The target is an invasion associated locus B family protein from Hyphomicrobiales. Its binding site combines an exposed strand near the N-terminus, the sheet beside it and a helix near the C-terminus.

Target sequence: MILAISKTSVNQDVAINLVLPHGLRIPNGVSYQVDTGAVETAAIVSSGPNGAITSIPVSPDFLAGLKSGTTLSVKVQTTSGTELSIPVSLAGFTAAIDRMSAIR

Starting minibinder, 80 residues: QNKYIEFALFPPDGGKPKVAYFKLDENGKVRIRIADADGPEEVEEVNARNFRRLRRFFRRFFRRPPAFFRVFRRVYRRFQ

Structure prediction before any mutation:
Amino acid sequence: MILAISKTSVNQDVAINLVLPHGLRIPNGVSYQVDTGAVETAAIVSSGPNGAITSIPVSPDFLAGLKSGTTLSVKVQTTSGTELSIPVSLAGFTAAIDRMSAIR
Amino acid sequence: QNKYIEFALFPPDGGKPKVAYFKLDENGKVRIRIADADGPEEVEEVNARNFRRLRRFFRRFFRRPPAFFRVFRRVYRRFQ
Repeated sequence: MILAISKTSVNQDVAINLVLPHGLRIPNGVSYQVDTGAVETAAIVSSGPNGAITSIPVSPDFLAGLKSGTTLSVKVQTTSGTELSIPVSLAGFTAAIDRMSAIR
Repeated sequence: QNKYIEFALFPPDGGKPKVAYFKLDENGKVRIRIADADGPEEVEEVNARNFRRLRRFFRRFFRRPPAFFRVFRRVYRRFQ
């Protein structure tokens, strides 16, 4: 799995872009949670042999949670009905966000 | 008009995050600045139509270059 945070010049919106393994139940989307916080869901917006993509909008409150959190847990269901739980370390998240804004 | 896209990438194996800045001009050139979150910058300029050079550059810095390239193209299409 790849997690890529994106920001564009047009609207300055921040989004998390996930690249997930192939073979998922697309209508079920993606569940995500910072540590033991609220569980949210997002749709899978593209899928193919090289994986599935979902885009999660990042509000200021969600961003603050990501900066203070330890793990972002990502959960999806495979076509067989098995749940995959994929932890993403948030170590270095704040530093990366700050550097992303400064690298211009 | 110049457009830019910023990325922060988190590797799945817990390695250091990378940051990337893509400045797109009207002529299809892309100026790329990339760094580890705490490391020195590398700068590259490629023609966006030179897919092979762009892929080679991505392989140097990203564990899953084809997957990242799909994300990049999806974000980039908003500026077509």

All structures here, and all effects on binding, are computed predictions rather than measurements.

The binder's first strand pairs with the target's backbone from Leu3 to Ser9. Its second and third strands cover the target's helix and tail, while its second helix lies against the target's sheet. Each design is compared with the reference, the best binder so far, which is initially the starting sequence.

Binder Pro12, in a loop, grazes target Met1, and binder Phe79, in the second helix, rests against target Thr8 and Val10. Is the P12N, F79L design a gain, a loss or neutral for binding?

Prediction: A gain, and both swaps enter the reference. Asn12 lightly contacts target Met1, Ile86 and Pro87, while Leu79 keeps the phenylalanine's partners. A more flexible loop or a better-fitting hydrophobic side chain could be responsible, but the effects cannot be separated.

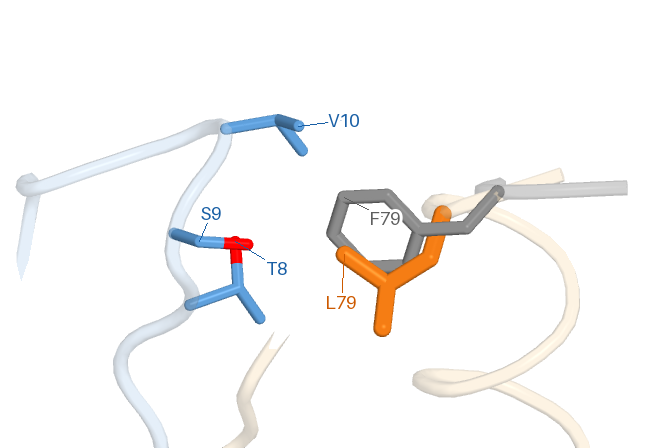
F79L beside target Thr8, Ser9 and Val10, with the old side chain gray, the new one orange and target residues blue. In every panel, a dashed line is a polar contact in that particular model; some don't hold up in repeat predictions, and the text doesn't count them.

Binder Arg33, in the third strand, lies against target Ile103 and hydrogen-bonds to the backbone of Ile103 and Arg104. Which direction does affinity move with R33V?

Prediction: Sharply downward, so the reference stands. The binder can no longer be placed reliably on the target. Valine is short and has no side-chain hydrogen-bond donor, so it probably cannot hold the target's tail.

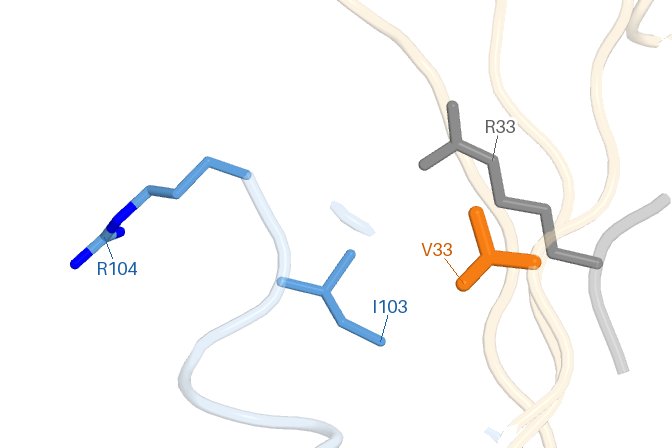
R33V with target Ile103 and Arg104.

In the binder's first strand, Lys3 brushes target Ser9. Binder Glu6 pairs with the backbone of target Lys7, contacts Met100 and forms a salt bridge with Arg104. Would ordering K3P with E6F give me a better binder than I have now?

Prediction: No, a much worse one, and neither swap is kept. No dependable bound arrangement emerges. Proline may distort the start of the pairing strand, and phenylalanine cannot form the salt bridge; either or both could be to blame.

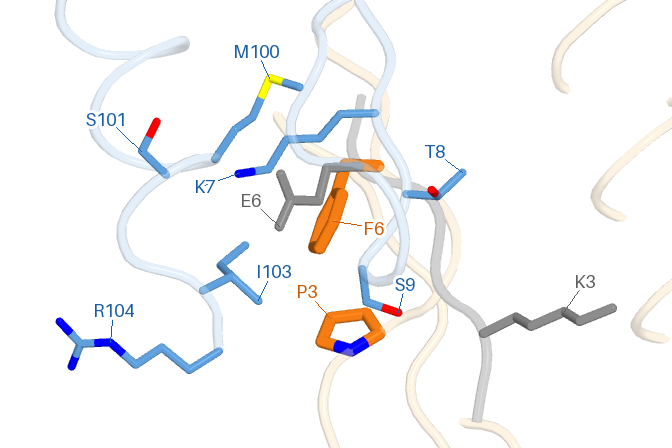
K3P and E6F with target residues including Lys7, Ser9, Met100 and Arg104.

From the binder's second helix, Arg70 hydrogen-bonds to target Ser46 and the backbone of Gly51, and leans on Ile53. If R70L were the only difference from the reference, would binding remain the same?

Prediction: Yes, about the same, and the swap is not adopted. Leu70 trades those interactions for contact with target Asn50, while binder Glu6 gains a salt bridge to target Lys7. The arginine's hydrogen bonds may be worth little overall, as often happens where water can replace them.

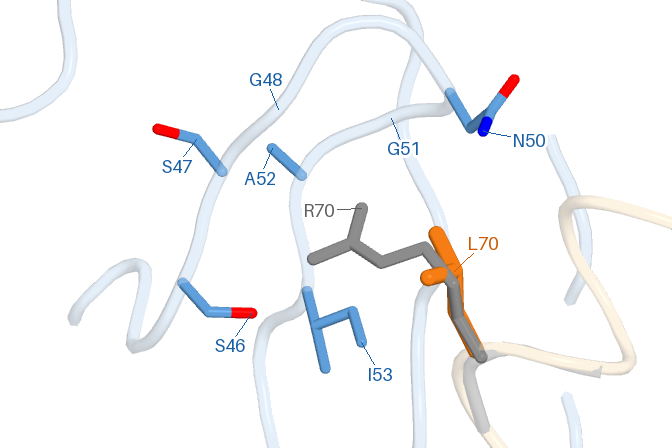
R70L with target residues including Ser46, Asn50, Gly51 and Ile53.

Binder Tyr4, in the first strand, bonds through its backbone to target Ser9. It also lies against target Thr8, Ser9 and Arg104 and hydrogen-bonds to Gln12 and Arg104. Does Y4M give better affinity than the reference has?

Prediction: No, far poorer affinity, so tyrosine stays. Met4 preserves the interactions with target Ser9 but loses the others, and binder Arg33 loses its bond to target Ile103. Strand pairing alone seems insufficient here, with the ring and its hydroxyl probably securing this end of the interface.

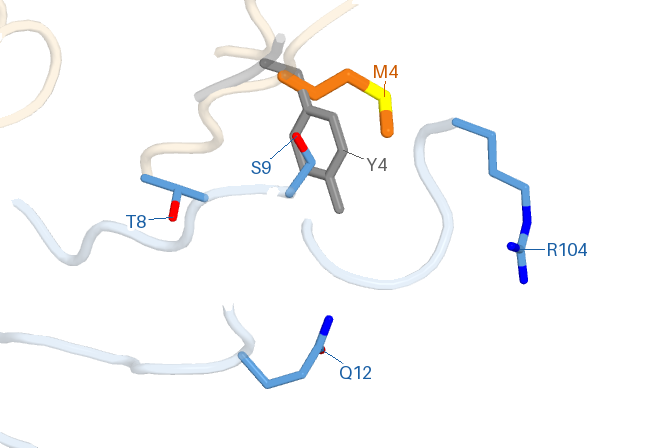
Y4M with target Thr8, Ser9, Gln12 and Arg104.

Binder Pro65 sits in the loop before the second helix and makes no consistent contact with the target. Should P65F be labelled a gain, a loss or neutral for binding?

Prediction: A gain, and this design becomes the reference. Phe65 settles against target Ile2, taking over from binder Arg64. Other shifts include binder Ala8 meeting target Met100 and binder Glu6 forming a salt bridge with target Lys7. The likely benefit is that an aromatic ring covers the hydrophobic isoleucine better than arginine does.

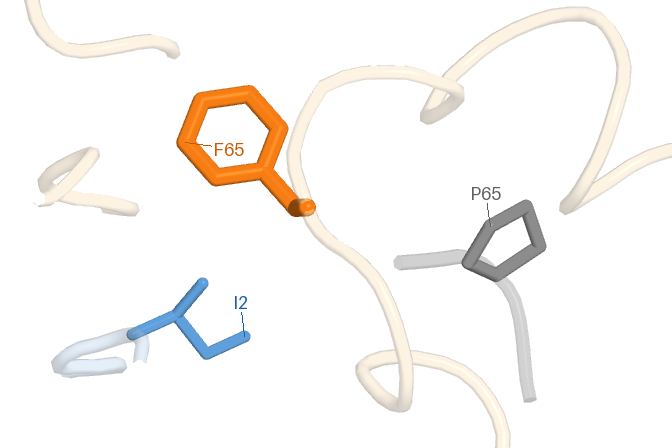
P65F beside target Ile2, with the old binder superimposed on the new pose.

Binder Arg33 now contacts target Ile103 and Arg104 and hydrogen-bonds to the latter's backbone. Which way does affinity move with R33K?

Prediction: Nowhere; it stays about level, and the reference keeps arginine. Lys33 reproduces these interactions, although the salt bridge to target Lys7 and the contact of binder Ala8 with target Met100 lapse. Taken with the valine result, this suggests that the position needs a long, positively charged hydrogen-bond donor.

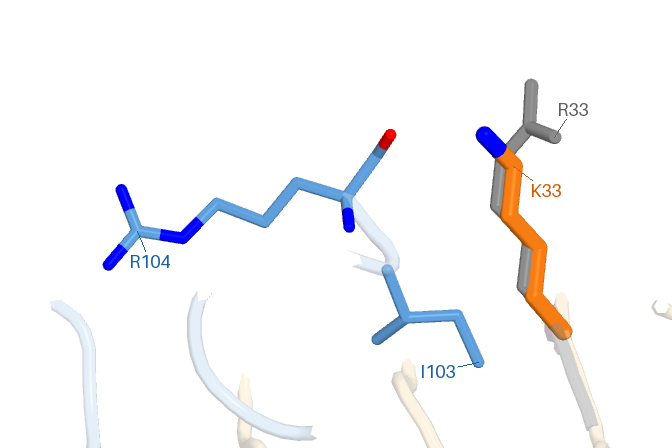
R33K with target Ile103 and Arg104.

Binder Asp36, in the third strand, hydrogen-bonds through its backbone to target Arg99. Would ordering D36E get me a better binder?

Prediction: No, an equivalent one, so aspartate remains. Glu36 makes the same bond. With the negative charge preserved, the extra length appears to matter little.

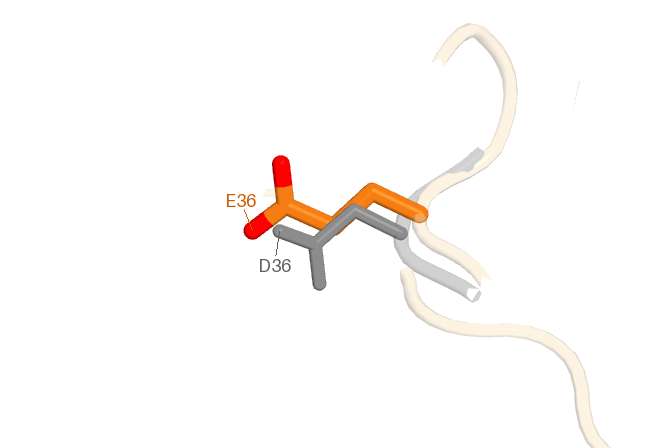
D36E, with no target residue near enough to be drawn.

Binder Phe7, midway along the first strand, rests on target Ser6. If F7Y were the only change to the reference, would binding stay the same?

Prediction: Yes, roughly the same, and the swap is set aside. Tyr7 still covers Ser6, though binder Glu6 loses its salt bridge to target Lys7. The ring presumably does the same job with or without a hydroxyl.

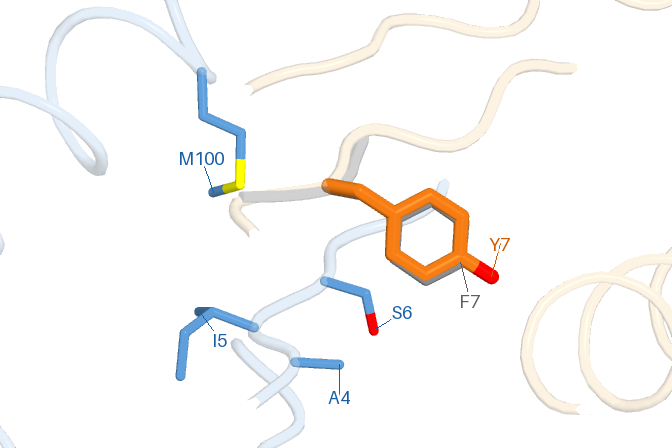
F7Y with target Ala4, Ile5, Ser6 and Met100.

Binder Pro11 lies in the loop just after the first strand, with no lasting hold on the target. Does P11D give this binder better affinity than the reference?

Prediction: Yes, better affinity, and the swap is carried forward. Asp11 only skims target Met1 and Val88. However, binder Asn12 now hydrogen-bonds to the backbone of target Met1, and binder Glu6 touches and hydrogen-bonds to target Ser101. The benefit may be indirect, with removal of the rigid proline letting the strand and loop settle.

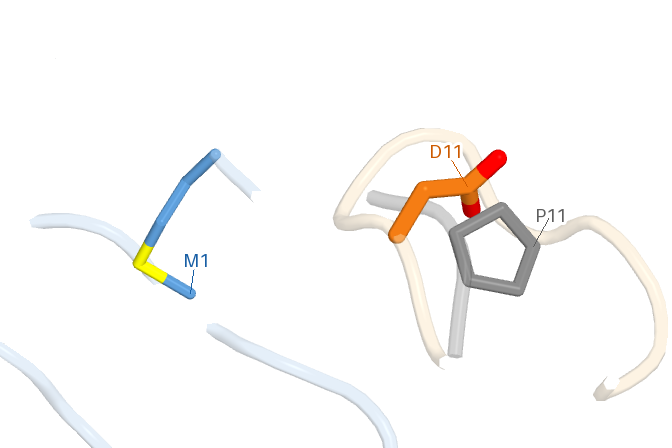
P11D beside target Met1.

Binder Pro17, in the loop leading into the second strand, sits against target Gly92 and Ala96. Is P17I a gain, a loss or neutral for binding?

Prediction: A loss, so proline stays. Ile17 keeps contact with Gly92, but both it and binder Val19 lose target Ala96, and binder Glu6 parts from target Ser101. Added contacts from binder Phe10 and Asn12 do not compensate. Compact proline probably fits the start of the target's helix better than branched isoleucine.

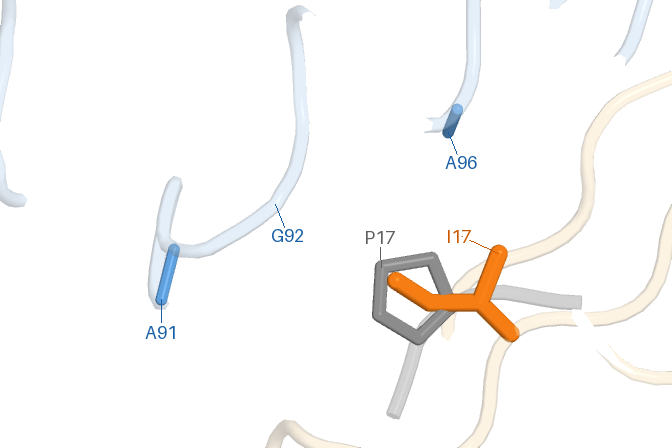
P17I with target Ala91, Gly92 and Ala96.

Binder Ala67, in the second helix, touches target Val19. In which direction does A67R move affinity?

Prediction: Neither up nor down to any real extent, and the reference is unchanged. Arg67 retains that contact and reaches target Asn50, hydrogen-bonding to its backbone. The cost of restraining a long side chain and stripping away its water may cancel the new bond's value.

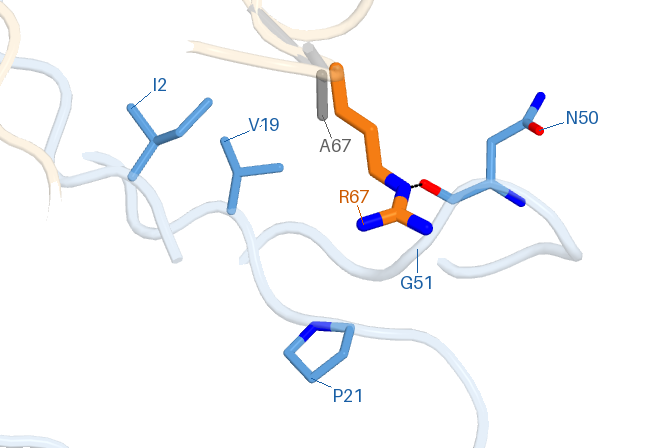
A67R with target residues including Ile2, Val19 and Asn50.

Binder Ile34, in the third strand, makes only glancing contact with target Ile103. Would I get a better binder by ordering I34V?

Prediction: No, a comparable one, so isoleucine is retained. Val34 meets Ile103 just as lightly, and binder Tyr21 picks up contact with that residue. The missing methyl group appears unimportant to the interface.

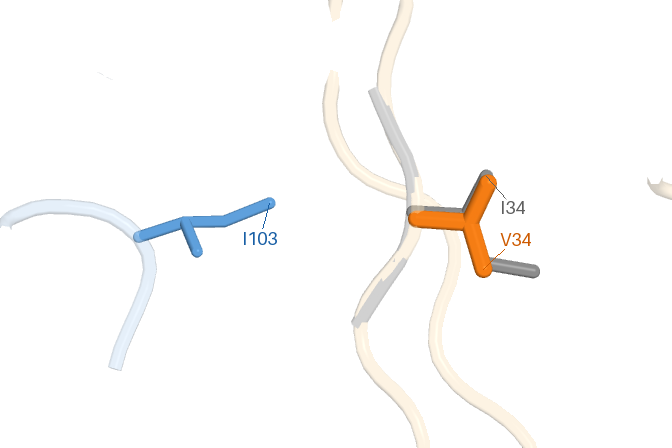
I34V beside target Ile103.

Binder Asp36 still offers its backbone to target Arg99. If D36L alone distinguished a design from the reference, would binding remain the same?

Prediction: No, it would decrease greatly, and the swap is rejected. Leu36 keeps the backbone bond, so its own contacts do not explain the drop. Elsewhere, binder Glu6 loses target Ser101 and binder Arg33 no longer lies against target Arg104, despite added contacts at binder Phe10 and Asn12. Since glutamate is tolerated, negative charge may support the binder's local fold or complement the target's arginines.

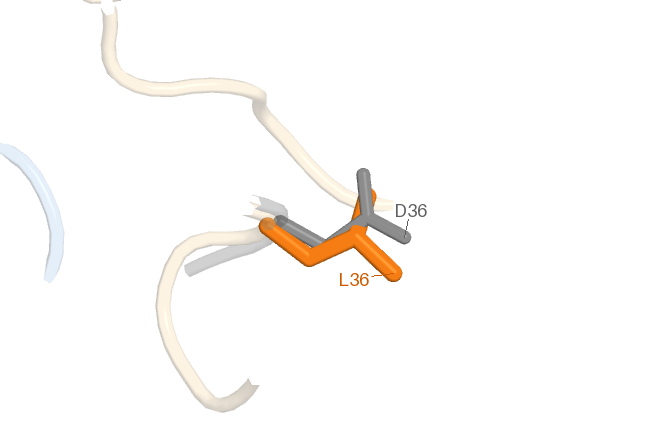
D36L, with no target residue within drawing range.

Binder Phe7 continues to cover target Ser6 from the pairing strand. Does F7V improve on the reference's affinity?

Prediction: No, affinity is much poorer, and phenylalanine stays. Val7 only grazes target Ile5, Ser6 and Met100. Its neighbors loosen too, with binder Glu6 losing target Ser101 and binder Ala8 losing target Ala96. Valine generally suits strands, so this result and the tolerance of tyrosine point to a need for a large aromatic surface.

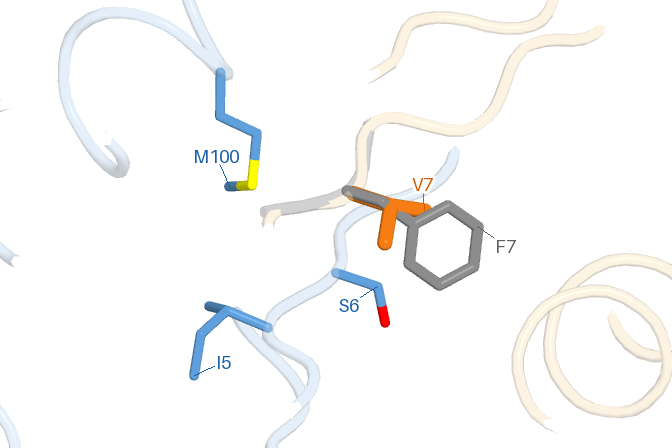
F7V with target Ile5, Ser6 and Met100.

Binder Leu79, in the second helix, nestles against target Thr8 and Val10. Does L79K count as a gain, a loss or neutral for binding?

Prediction: A large loss, so leucine is kept. Lys79 leaves Thr8 and makes only faint contact with target Val10 and Asn11. Binder Ala8 also loses its side-chain contact with target Ile5, and binder Glu6 loses target Ser101. A charged side chain is probably a poor match for a patch that both phenylalanine and leucine can cover.

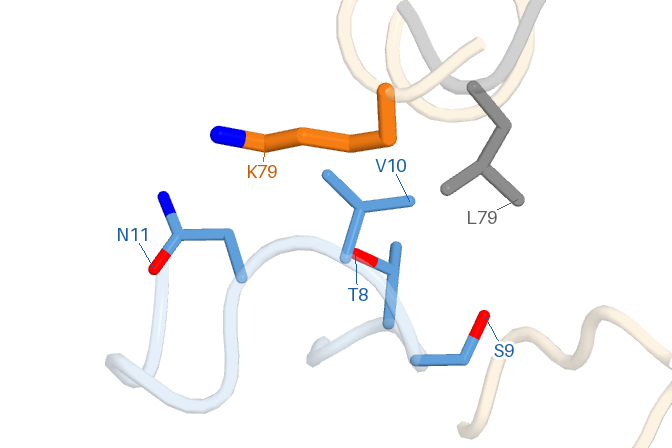
L79K with target Thr8, Ser9, Val10 and Asn11.

The best design overall carries P11D, P12N, P65F and F79L. It is predicted to bind far better than the starting binder, and its interface is modelled with confidence.

Final sequence: QNKYIEFALFDNDGGKPKVAYFKLDENGKVRIRIADADGPEEVEEVNARNFRRLRRFFRRFFRRFPAFFRVFRRVYRRLQ

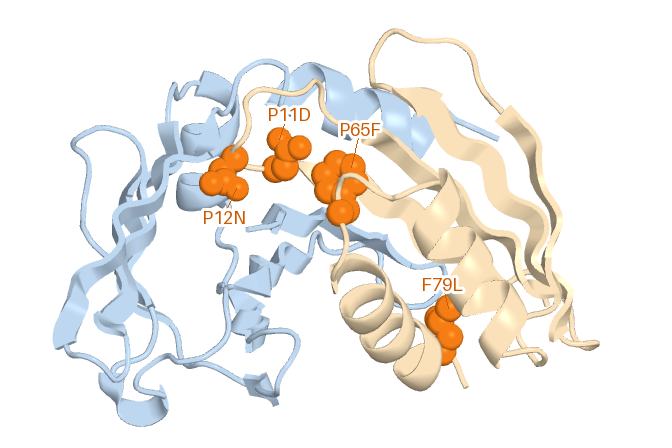
The final complex, with the target pale blue, the binder pale orange and the side chains that differ from the start as orange spheres.

The predictions favor a binder that pairs a strand with target Leu3 through Ser9 and reinforces it with aromatic side chains: tyrosine at binder position 4, and phenylalanine or tyrosine at 7. Binder Phe10 also lies among target Leu3, Ile5 and Phe93, though no swap tests it. Around this strand, they favor a hydrophobic ring at binder position 65 for target Ile2, a nonpolar residue at 79 for target Thr8 and Val10, and aspartate and asparagine in place of the prolines at 11 and 12, although Asn12 is never tested alone.

Toward the target's helix and tail, the predictions favor proline at binder position 17, arginine or lysine at 33 and an acidic residue at 36. Adding or removing hydrogen bonds at 67 and 70 makes little predicted difference. The changes to avoid are valine at 7 or 33, methionine at 4, isoleucine at 17, leucine at 36, lysine at 79, and proline at 3 combined with phenylalanine at 6.